The starting design is a 77-residue helical minibinder that lays its first two helices against a transcriptional regulator from Pirellulaceae, or possibly one domain of it. All structures and binding outcomes here are computed, not measured.

Target: MSVATLSPAASTASFAPASETFARAHGRVCQRANTKWSPAKVLRTAMADSDRFVVQLDYVDSKGKRTRRTVSPIRFGAADRFLGLCLCREEPRQFHLSRCSNFQLLDADDVIMPVEMVELD

Starting design: DRFNSSDARQMLRVLARWFRARLRRAGKSPQAAERILRRIIRMLERIMRFMGDSPEAIEEARKLLKKLLKALRKRRR

The two are predicted to dock like this:
Amino acid sequence: MSVATLSPAASTASFAPASETFARAHGRVCQRANTKWSPAKVLRTAMADSDRFVVQLDYVDSKGKRTRRTVSPIRFGAADRFLGLCLCREEPRQFHLSRCSNFQLLDADDVIMPVEMVELD
Amino acid sequence: DRFNSSDARQMLRVLARWFRARLRRAGKSPQAAERILRRIIRMLERIMRFMGDSPEAIEEARKLLKKLLKALRKRRR
């Protein structure tokens, strides 16, 4: 059972065969999630284990502005929404799933506050 | 979608995790630790506001939290 490296990119392109030594269990889960899991599964995993995981995602607000955010998801709400703590804004927020993309599961221990919210084009 | 006490409890658990982790990492810098504590208080205030608490209730909670943190710092002596 090979484990991909804990590369900083942690994207689908970061999958690597067993060229690295054993990674911690959190790193292995994040590597697998970032290559194979649906957005819903990424969110559910972070909701169920908020001590271990957070989620990074691109978000388009109602004005059309795109940002990359780090979020601790709390629960799903009505059909297209979930409640989360936006760590970039340091506040709770309802997120519209249809406005989210590029989900990435992160090890919570790797997140250093304050967290930058990166404006995207 | 309305928020309830279960939502608030979950958000506070998440904040407690960040509070402990961040203070551990900043333990050698009093300035960094103070900054983190002020951010946690601010996040708690925002959660209360999100839950619909009144400005007066938020101010009272903020005052109490600041007093408790000050007392805990002094008991280190």

Residues belong to the binder unless marked as the target's. On helix 1, Met11, Val14 and Trp18 cover target Ile74, Leu85, Leu87, Pro92 and Met113, flanked by salt bridges from Asp7 to target Arg75 and from Arg17 to target Asp109. Helix 2 pairs Arg39 and Arg42 with target Glu90 and rests Ile47 and Phe50 on target Pro92.

## Mutant 1

Is predicted binding worse or better with Asp1→Ser, Arg22→Gln, Met43→Ile and Phe50→Tyr? Better. Tyr50 keeps target Pro92, reaches target Leu83 and hydrogen-bonds to target Gln94. Gln22 bonds to the target backbone at Val111, where arginine used Met113. These gains may outweigh Ser1 losing the salt bridge to target Arg75 and Ile43 leaving target Met113, though no swap is tested alone. All four carry forward.

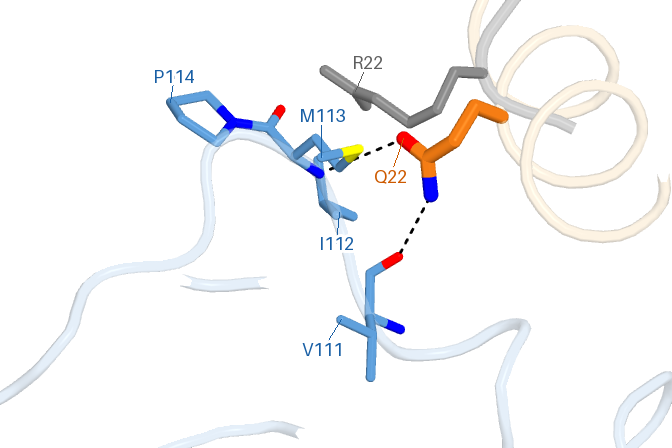
Arg22→Gln near target Val111, Ile112, Met113 and Pro114, with the old side chain gray, the new one orange and target residues blue. Here and below, any dashes link polar atoms that lie close in one sampled model; a bond that most other predictions lack is treated as absent in the text.

## Mutant 2

Are Asp7→Val, Arg17→Met, Arg24→Ser and Tyr50→Phe harmful or helpful? Harmful, the prediction suggests. Salt bridges to target Arg75 and Asp109 disappear, and without its hydroxyl, ring 50 cannot bond to target Gln94. The remaining packing seems unable to compensate, and the swaps are dropped.

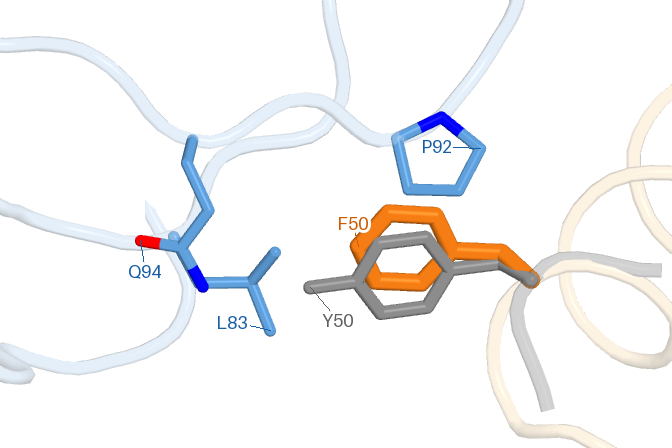
Tyr50→Phe beside target Leu83, Pro92 and Gln94.

## Mutant 3

Do Arg17→Ile and Arg25→Lys affect modelled binding? They don't appear to. On helix 1, Ile17 still touches target Asp51 but gives up arginine's polar bonds. Lys25 loses a salt bridge to target Asp110 and adds a backbone bond at target Val111, perhaps offsetting the losses. Neither swap is kept.

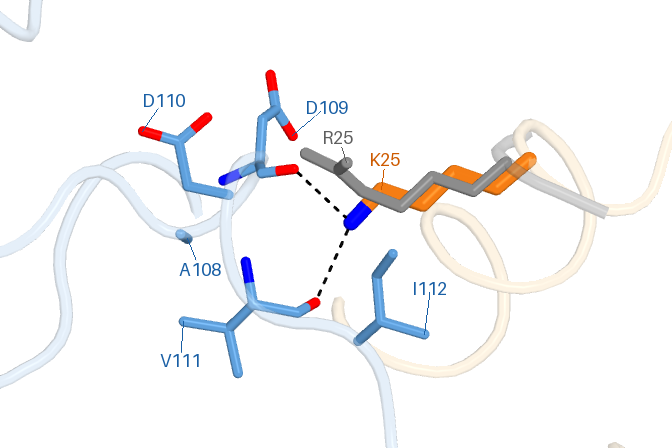
Arg25→Lys beside target Ala108 through Ile112.

## Mutant 4

Are Gln10→Tyr, Arg24→Gln, Ile43→Leu and Tyr50→Val likely to make the binder stickier? No, it is predicted to be far less sticky. Tyr10 lies against target Ile74 and Leu43 stays on target Glu90, but Gln24 loses the salt bridge to target Asp109. The short Val50 only grazes target Pro92 and misses target Leu83 and Gln94, plausibly a major cost.

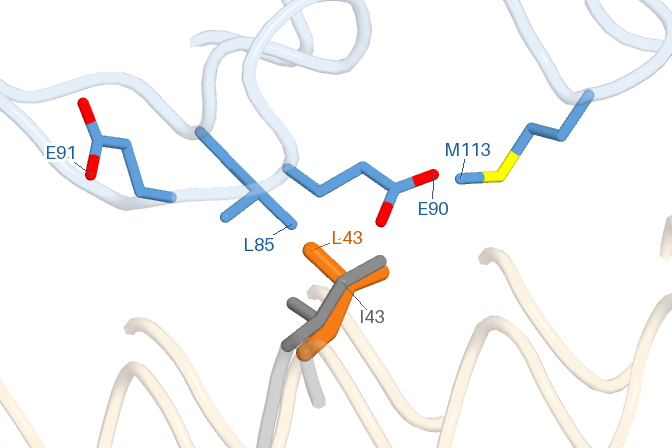
Ile43→Leu among target Leu85, Glu90, Glu91 and Met113.

## Mutant 5

What does Arg46→Asn do to the computed interaction? It tightens it. On helix 2, Asn46 still bonds to the backbone of target Glu90 and touches target Glu91, losing only the bond to target Arg89. The contacts don't explain the gain, though removing a positive charge near that arginine may help. This becomes the best design so far.

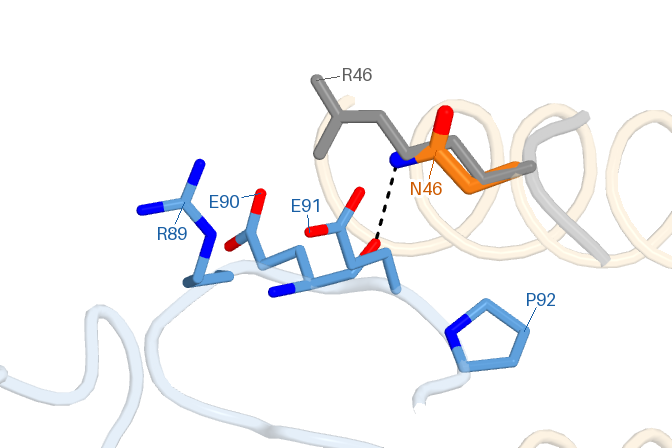
Arg46→Asn beside target Arg89 through Pro92.

## Mutant 6

With Ile43→Arg and Tyr50→Gly, is predicted binding increased, decreased or unchanged? Greatly decreased. Arg43 gains a salt bridge to target Glu90, but Arg42 loses its own, Gly50 holds nothing, and the binder shifts. Glycine both removes the ring and tends to destabilize helices, either of which could contribute.

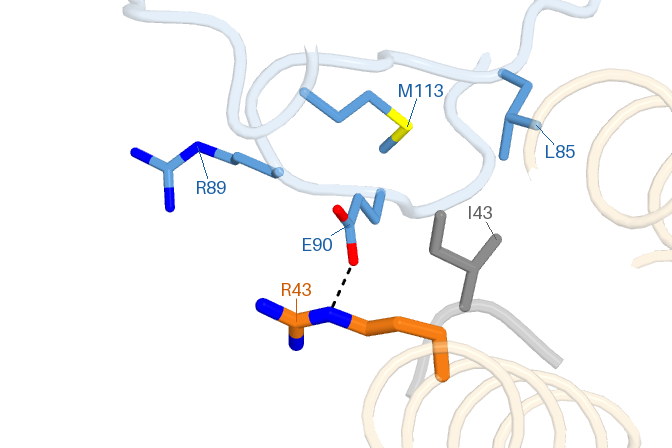
Ile43→Arg among target Leu85, Arg89, Glu90 and Met113.

## Mutant 7

Is binding expected to be worse or better with Asp7→Trp, Gln22→Met, Arg25→Tyr and Ile47→Leu? Far worse. The binder cannot be placed reliably, so its new contacts are unknown. Chemically, tryptophan cannot replace Asp7's salt bridge to target Arg75, nor methionine Gln22's bonds to the target backbone.

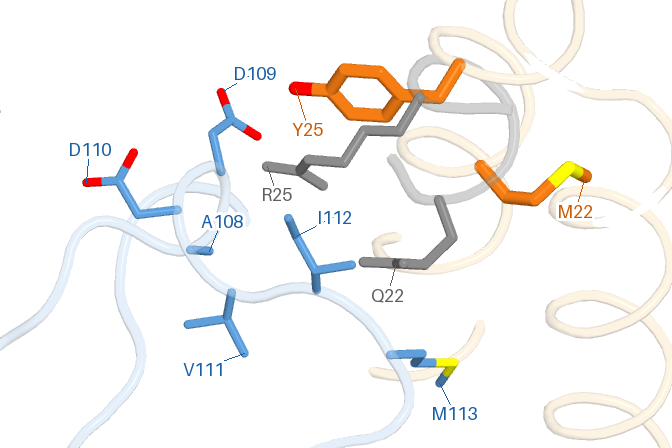
Arg25→Tyr and Gln22→Met, overlaid on the earlier pose, beside target Ala108 through Met113.

## Mutant 8

Do Arg20→Lys and Arg39→Asn harm or help? They apparently harm predicted binding. Lys20 loses a marginal contact with target Asp51. On helix 2, Asn39 trades a salt bridge with target Glu90 for a hydrogen bond and no longer reaches target Pro114, so charge and length may matter here. Tyr50 also lets go of target Leu83 and Gln94.

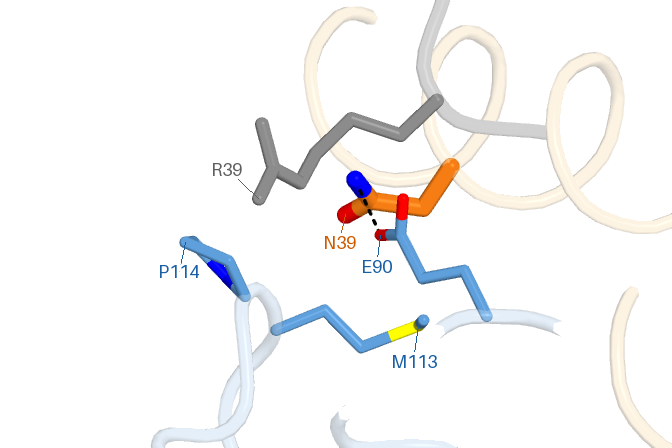
Arg39→Asn beside target Glu90, Met113 and Pro114.

## Mutant 9

Should Ala21→Ile and Arg35→Glu make the binder stickier? Yes, it is predicted to be stickier. Where alanine on helix 1 only brushes target Asp109, the larger Ile21 fits against target Asp51 and Ala108. Position 35 has no lasting contact either way, so added packing is the likelier cause, though the charge change could contribute. Both swaps join the best design so far.

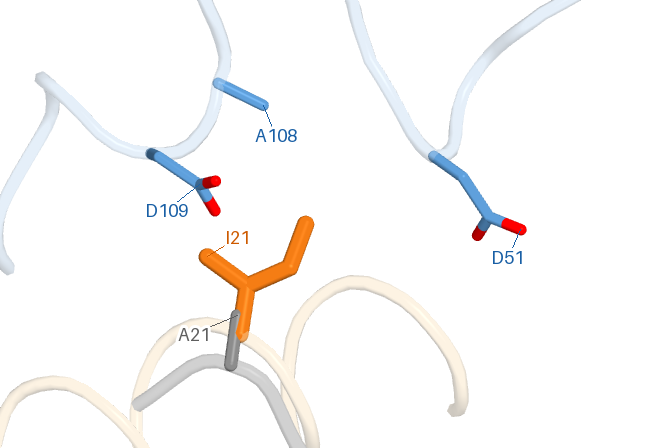
Ala21→Ile beside target Asp51, Ala108 and Asp109.

## Mutant 10

What does Ile36→Ser do to the modelled interaction? It loosens it. A light touch on target Met113 vanishes, and Ile21 and Gln22 lose contacts with target Ala108, Val111 and Ile112, although Trp18 gains others. Isoleucine may be bracing this part of the interface in a way small, polar serine cannot.

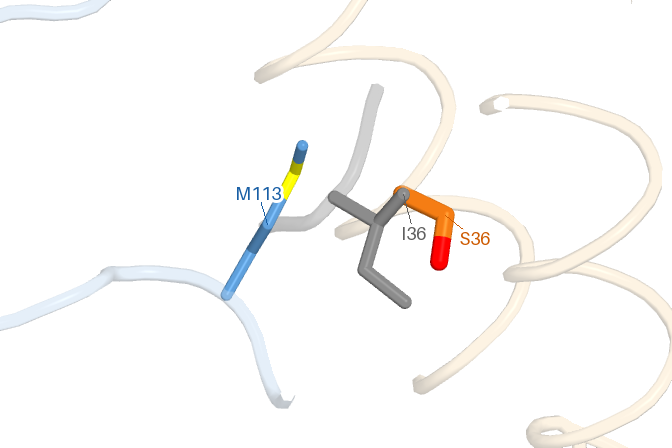
Ile36→Ser near target Met113.

## Mutant 11

Do Gln10→Lys and Arg25→Asp increase predicted binding, decrease it or leave it unchanged? They decrease it. Lys10 stays on target Ile74, while Asp25 loses the bond to the backbone of target Asp109. A negative charge probably sits poorly beside the acidic target Asp109 and Asp110.

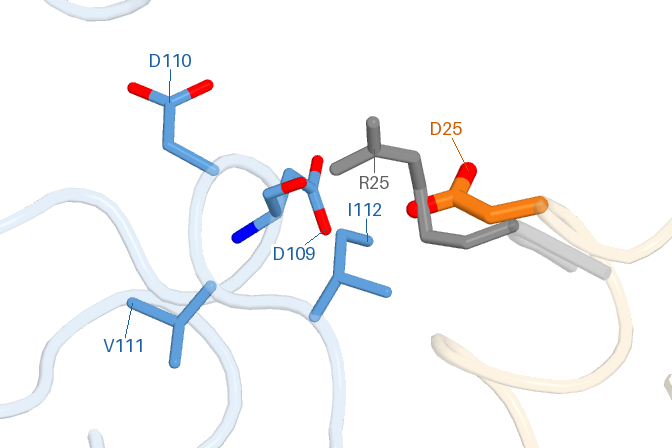
Arg25→Asp beside target Asp109 through Ile112.

## Mutant 12

Is computed binding worse or better with Arg17→Tyr and Gln22→Phe? Much worse. Both rings touch the target, but hydrogen bonds to target Ser50 and the backbone of target Val111 and Met113 are gone. Since mutant 3 tolerates losing Arg17, suspicion falls mainly on position 22.

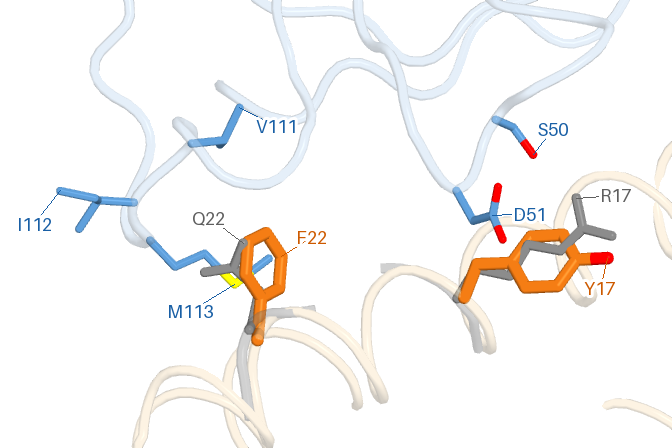
Gln22→Phe and Arg17→Tyr with target Ser50, Asp51 and Val111 through Met113.

## Mutant 13

Are Trp18→Tyr and Gln22→Tyr harmful or helpful? Very harmful, by prediction. The smaller ring at 18 keeps target Leu87 and finds target Val54, but leaves target Val111 and Met113. Tyr22 makes neither of glutamine's backbone bonds, so both swaps withdraw contacts from the same target loop.

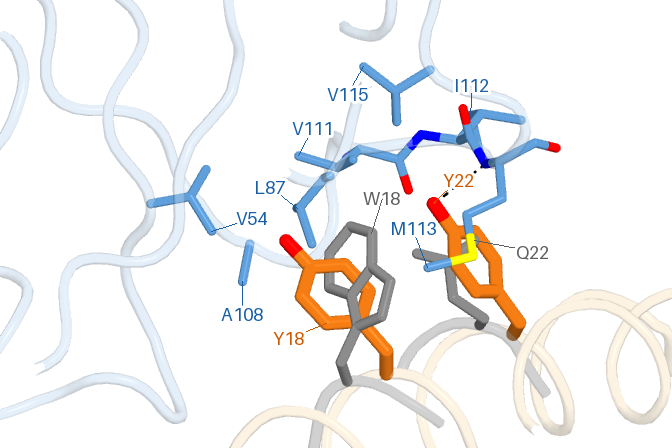
Trp18→Tyr and Gln22→Tyr with target Val54, Leu87, Val111 and Met113.

## Mutant 14

Do Asp7→Trp and Ile47→Trp affect binding? They seem to: predicted binding weakens sharply, and no dependable placement emerges. Asp7's salt bridge to target Arg75 becomes impossible, and tryptophan may be too bulky where Ile47 meets target Leu85 and Pro92. Mutant 7 also changes both positions, so their effects remain unseparated.

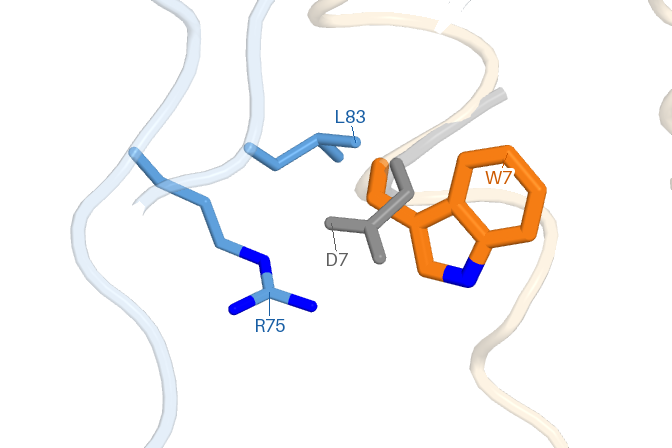
Asp7→Trp, overlaid on the earlier pose, beside target Arg75 and Leu83.

## Mutant 15

Is Gln22→Tyr alone likely to make the binder stickier? No, it is modelled as far less sticky. Tyrosine keeps the packing and a backbone bond at target Met113, but loses the bond at target Val111, while Ile21 comes off target Asp51 and Ala108. The ring probably crowds this site, which could explain much of mutant 13's result.

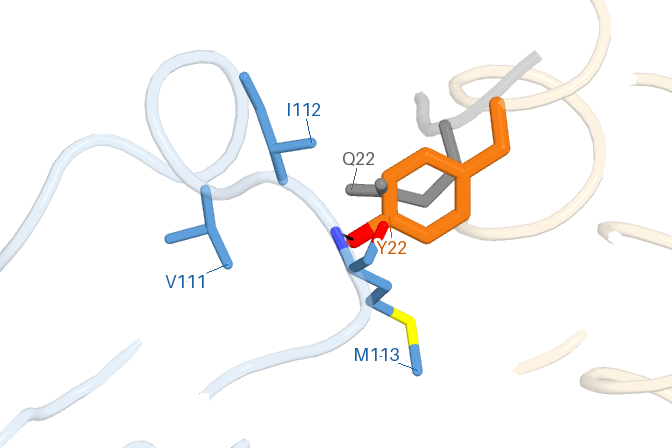
Gln22→Tyr beside target Val111, Ile112 and Met113.

## Mutant 16

What do Asp7→Val, Arg25→Leu, Arg39→Gln and Tyr50→Met do to the interaction? They are predicted to loosen it. All four positions still touch the target, but salt bridges to target Arg75 and Glu90 and hydrogen bonds to target Asp109 and Gln94 are lost. As in mutant 2, packing seems a poor substitute for polar pairing.

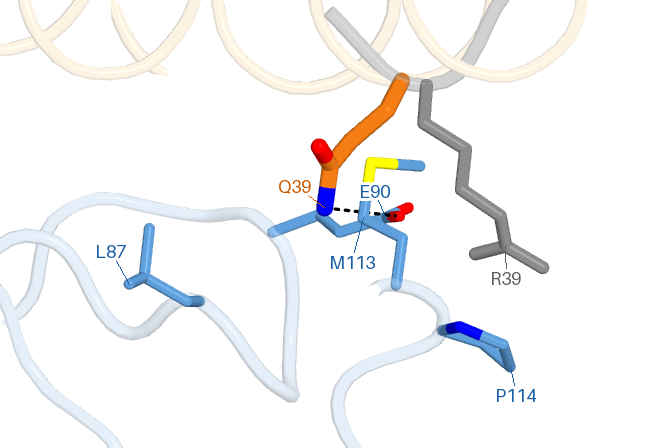
Arg39→Gln among target Leu87, Glu90, Met113 and Pro114.

## Mutant 17

With Val14→Thr, Ile21→Arg, Gln22→Ile and Asn46→Trp, is computed binding increased, decreased or unchanged? Strongly decreased. Thr14 leaves the hydrophobic target Ile74 and Leu85, Ile22 makes no lasting contact, and Trp46 drops the backbone bond at target Glu90. New polar bonds to target Ser50, Asp51, Glu91 and Asp109 apparently cannot repay those losses.

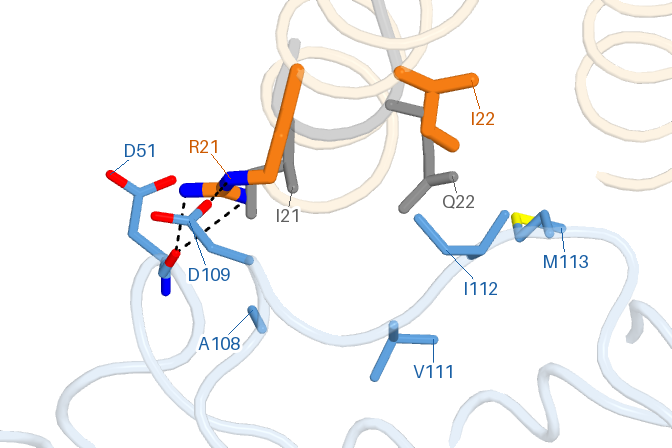
Ile21→Arg and Gln22→Ile with target Asp51, Ala108, Asp109 and Val111 through Met113.

## Mutant 18

Is predicted binding worse or better with Gln22→Met? Worse. Methionine still touches target Met113 but makes neither backbone bond. Because it is close to glutamine in size, this suggests that the amide itself matters, beyond simply fitting the space.

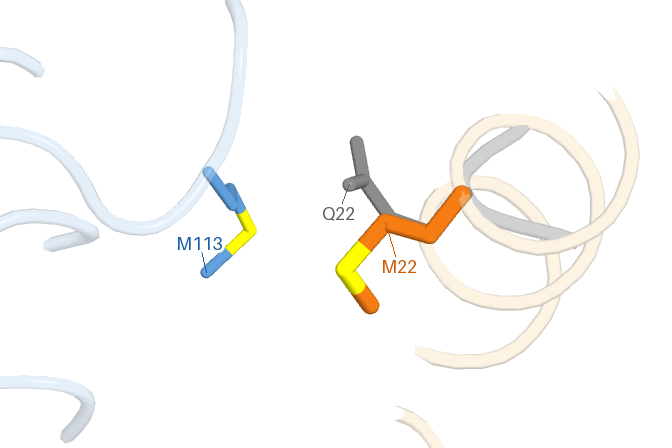
Gln22→Met beside target Met113, with the old binder overlaid on the new pose.

## Mutant 19

Is Arg62→Glu harmful or helpful? Neither, according to the prediction. This position on helix 3 has no stable contact with the target before or after, which probably explains why reversing its charge matters little. The swap is not kept.

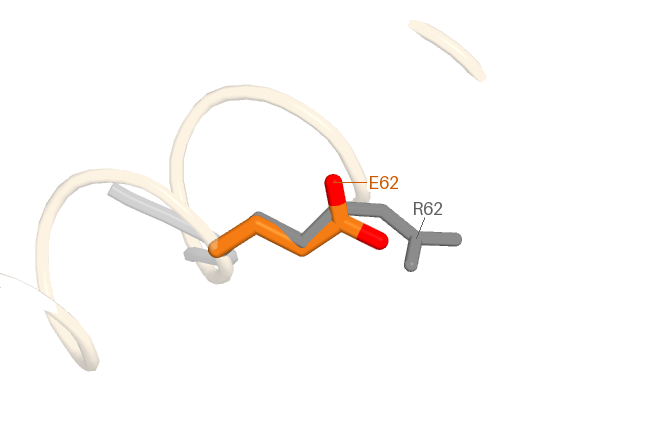
Arg62→Glu, with no target residue close enough to draw.

## What the predictions favor

The best design overall is mutant 9, with far better predicted binding than the start and a confidently modelled interface. It carries Asp1→Ser, Ala21→Ile, Arg22→Gln, Arg35→Glu, Met43→Ile, Arg46→Asn and Phe50→Tyr.

Final design: SRFNSSDARQMLRVLARWFRIQLRRAGKSPQAAEEILRRIIRILENIMRYMGDSPEAIEEARKLLKKLLKALRKRRR

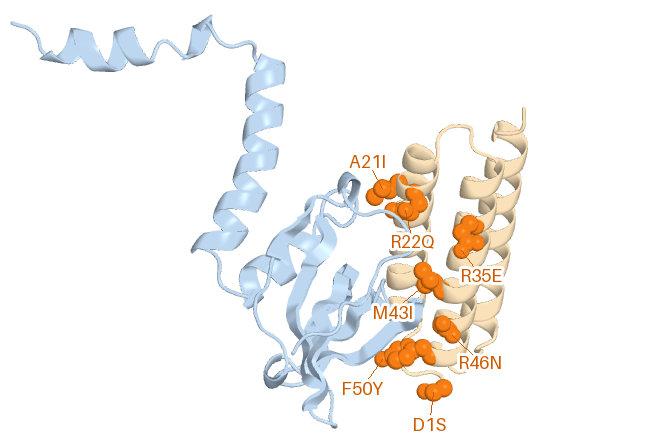
The final complex, with the target pale blue, the binder pale orange and side chains that differ from the start as orange spheres.

The predictions favor a hydrophobic center, with Met11, Val14, Trp18 and Ile47 covering target Ile74, Leu85, Leu87, Pro92 and Met113, edged by amides that bond to the target backbone. Single swaps give the firmest evidence: glutamine at 22 for the target's Val111–Met113 loop, asparagine over arginine at 46, and isoleucine over serine at 36. Combined swaps point less directly to tyrosine at 50, for both ring and hydroxyl, and to isoleucine at 21. They also support matched charges around the rim, with Asp7 facing target Arg75, Arg39 facing target Glu90, and positive side chains at 24 and 25 near target Asp109.

The predictions disfavor aromatic or nonpolar replacements at 22 and, less certainly, small side chains at 50, an acid at 25, tryptophans at 7 and 47, and trading several polar bonds for packing alone.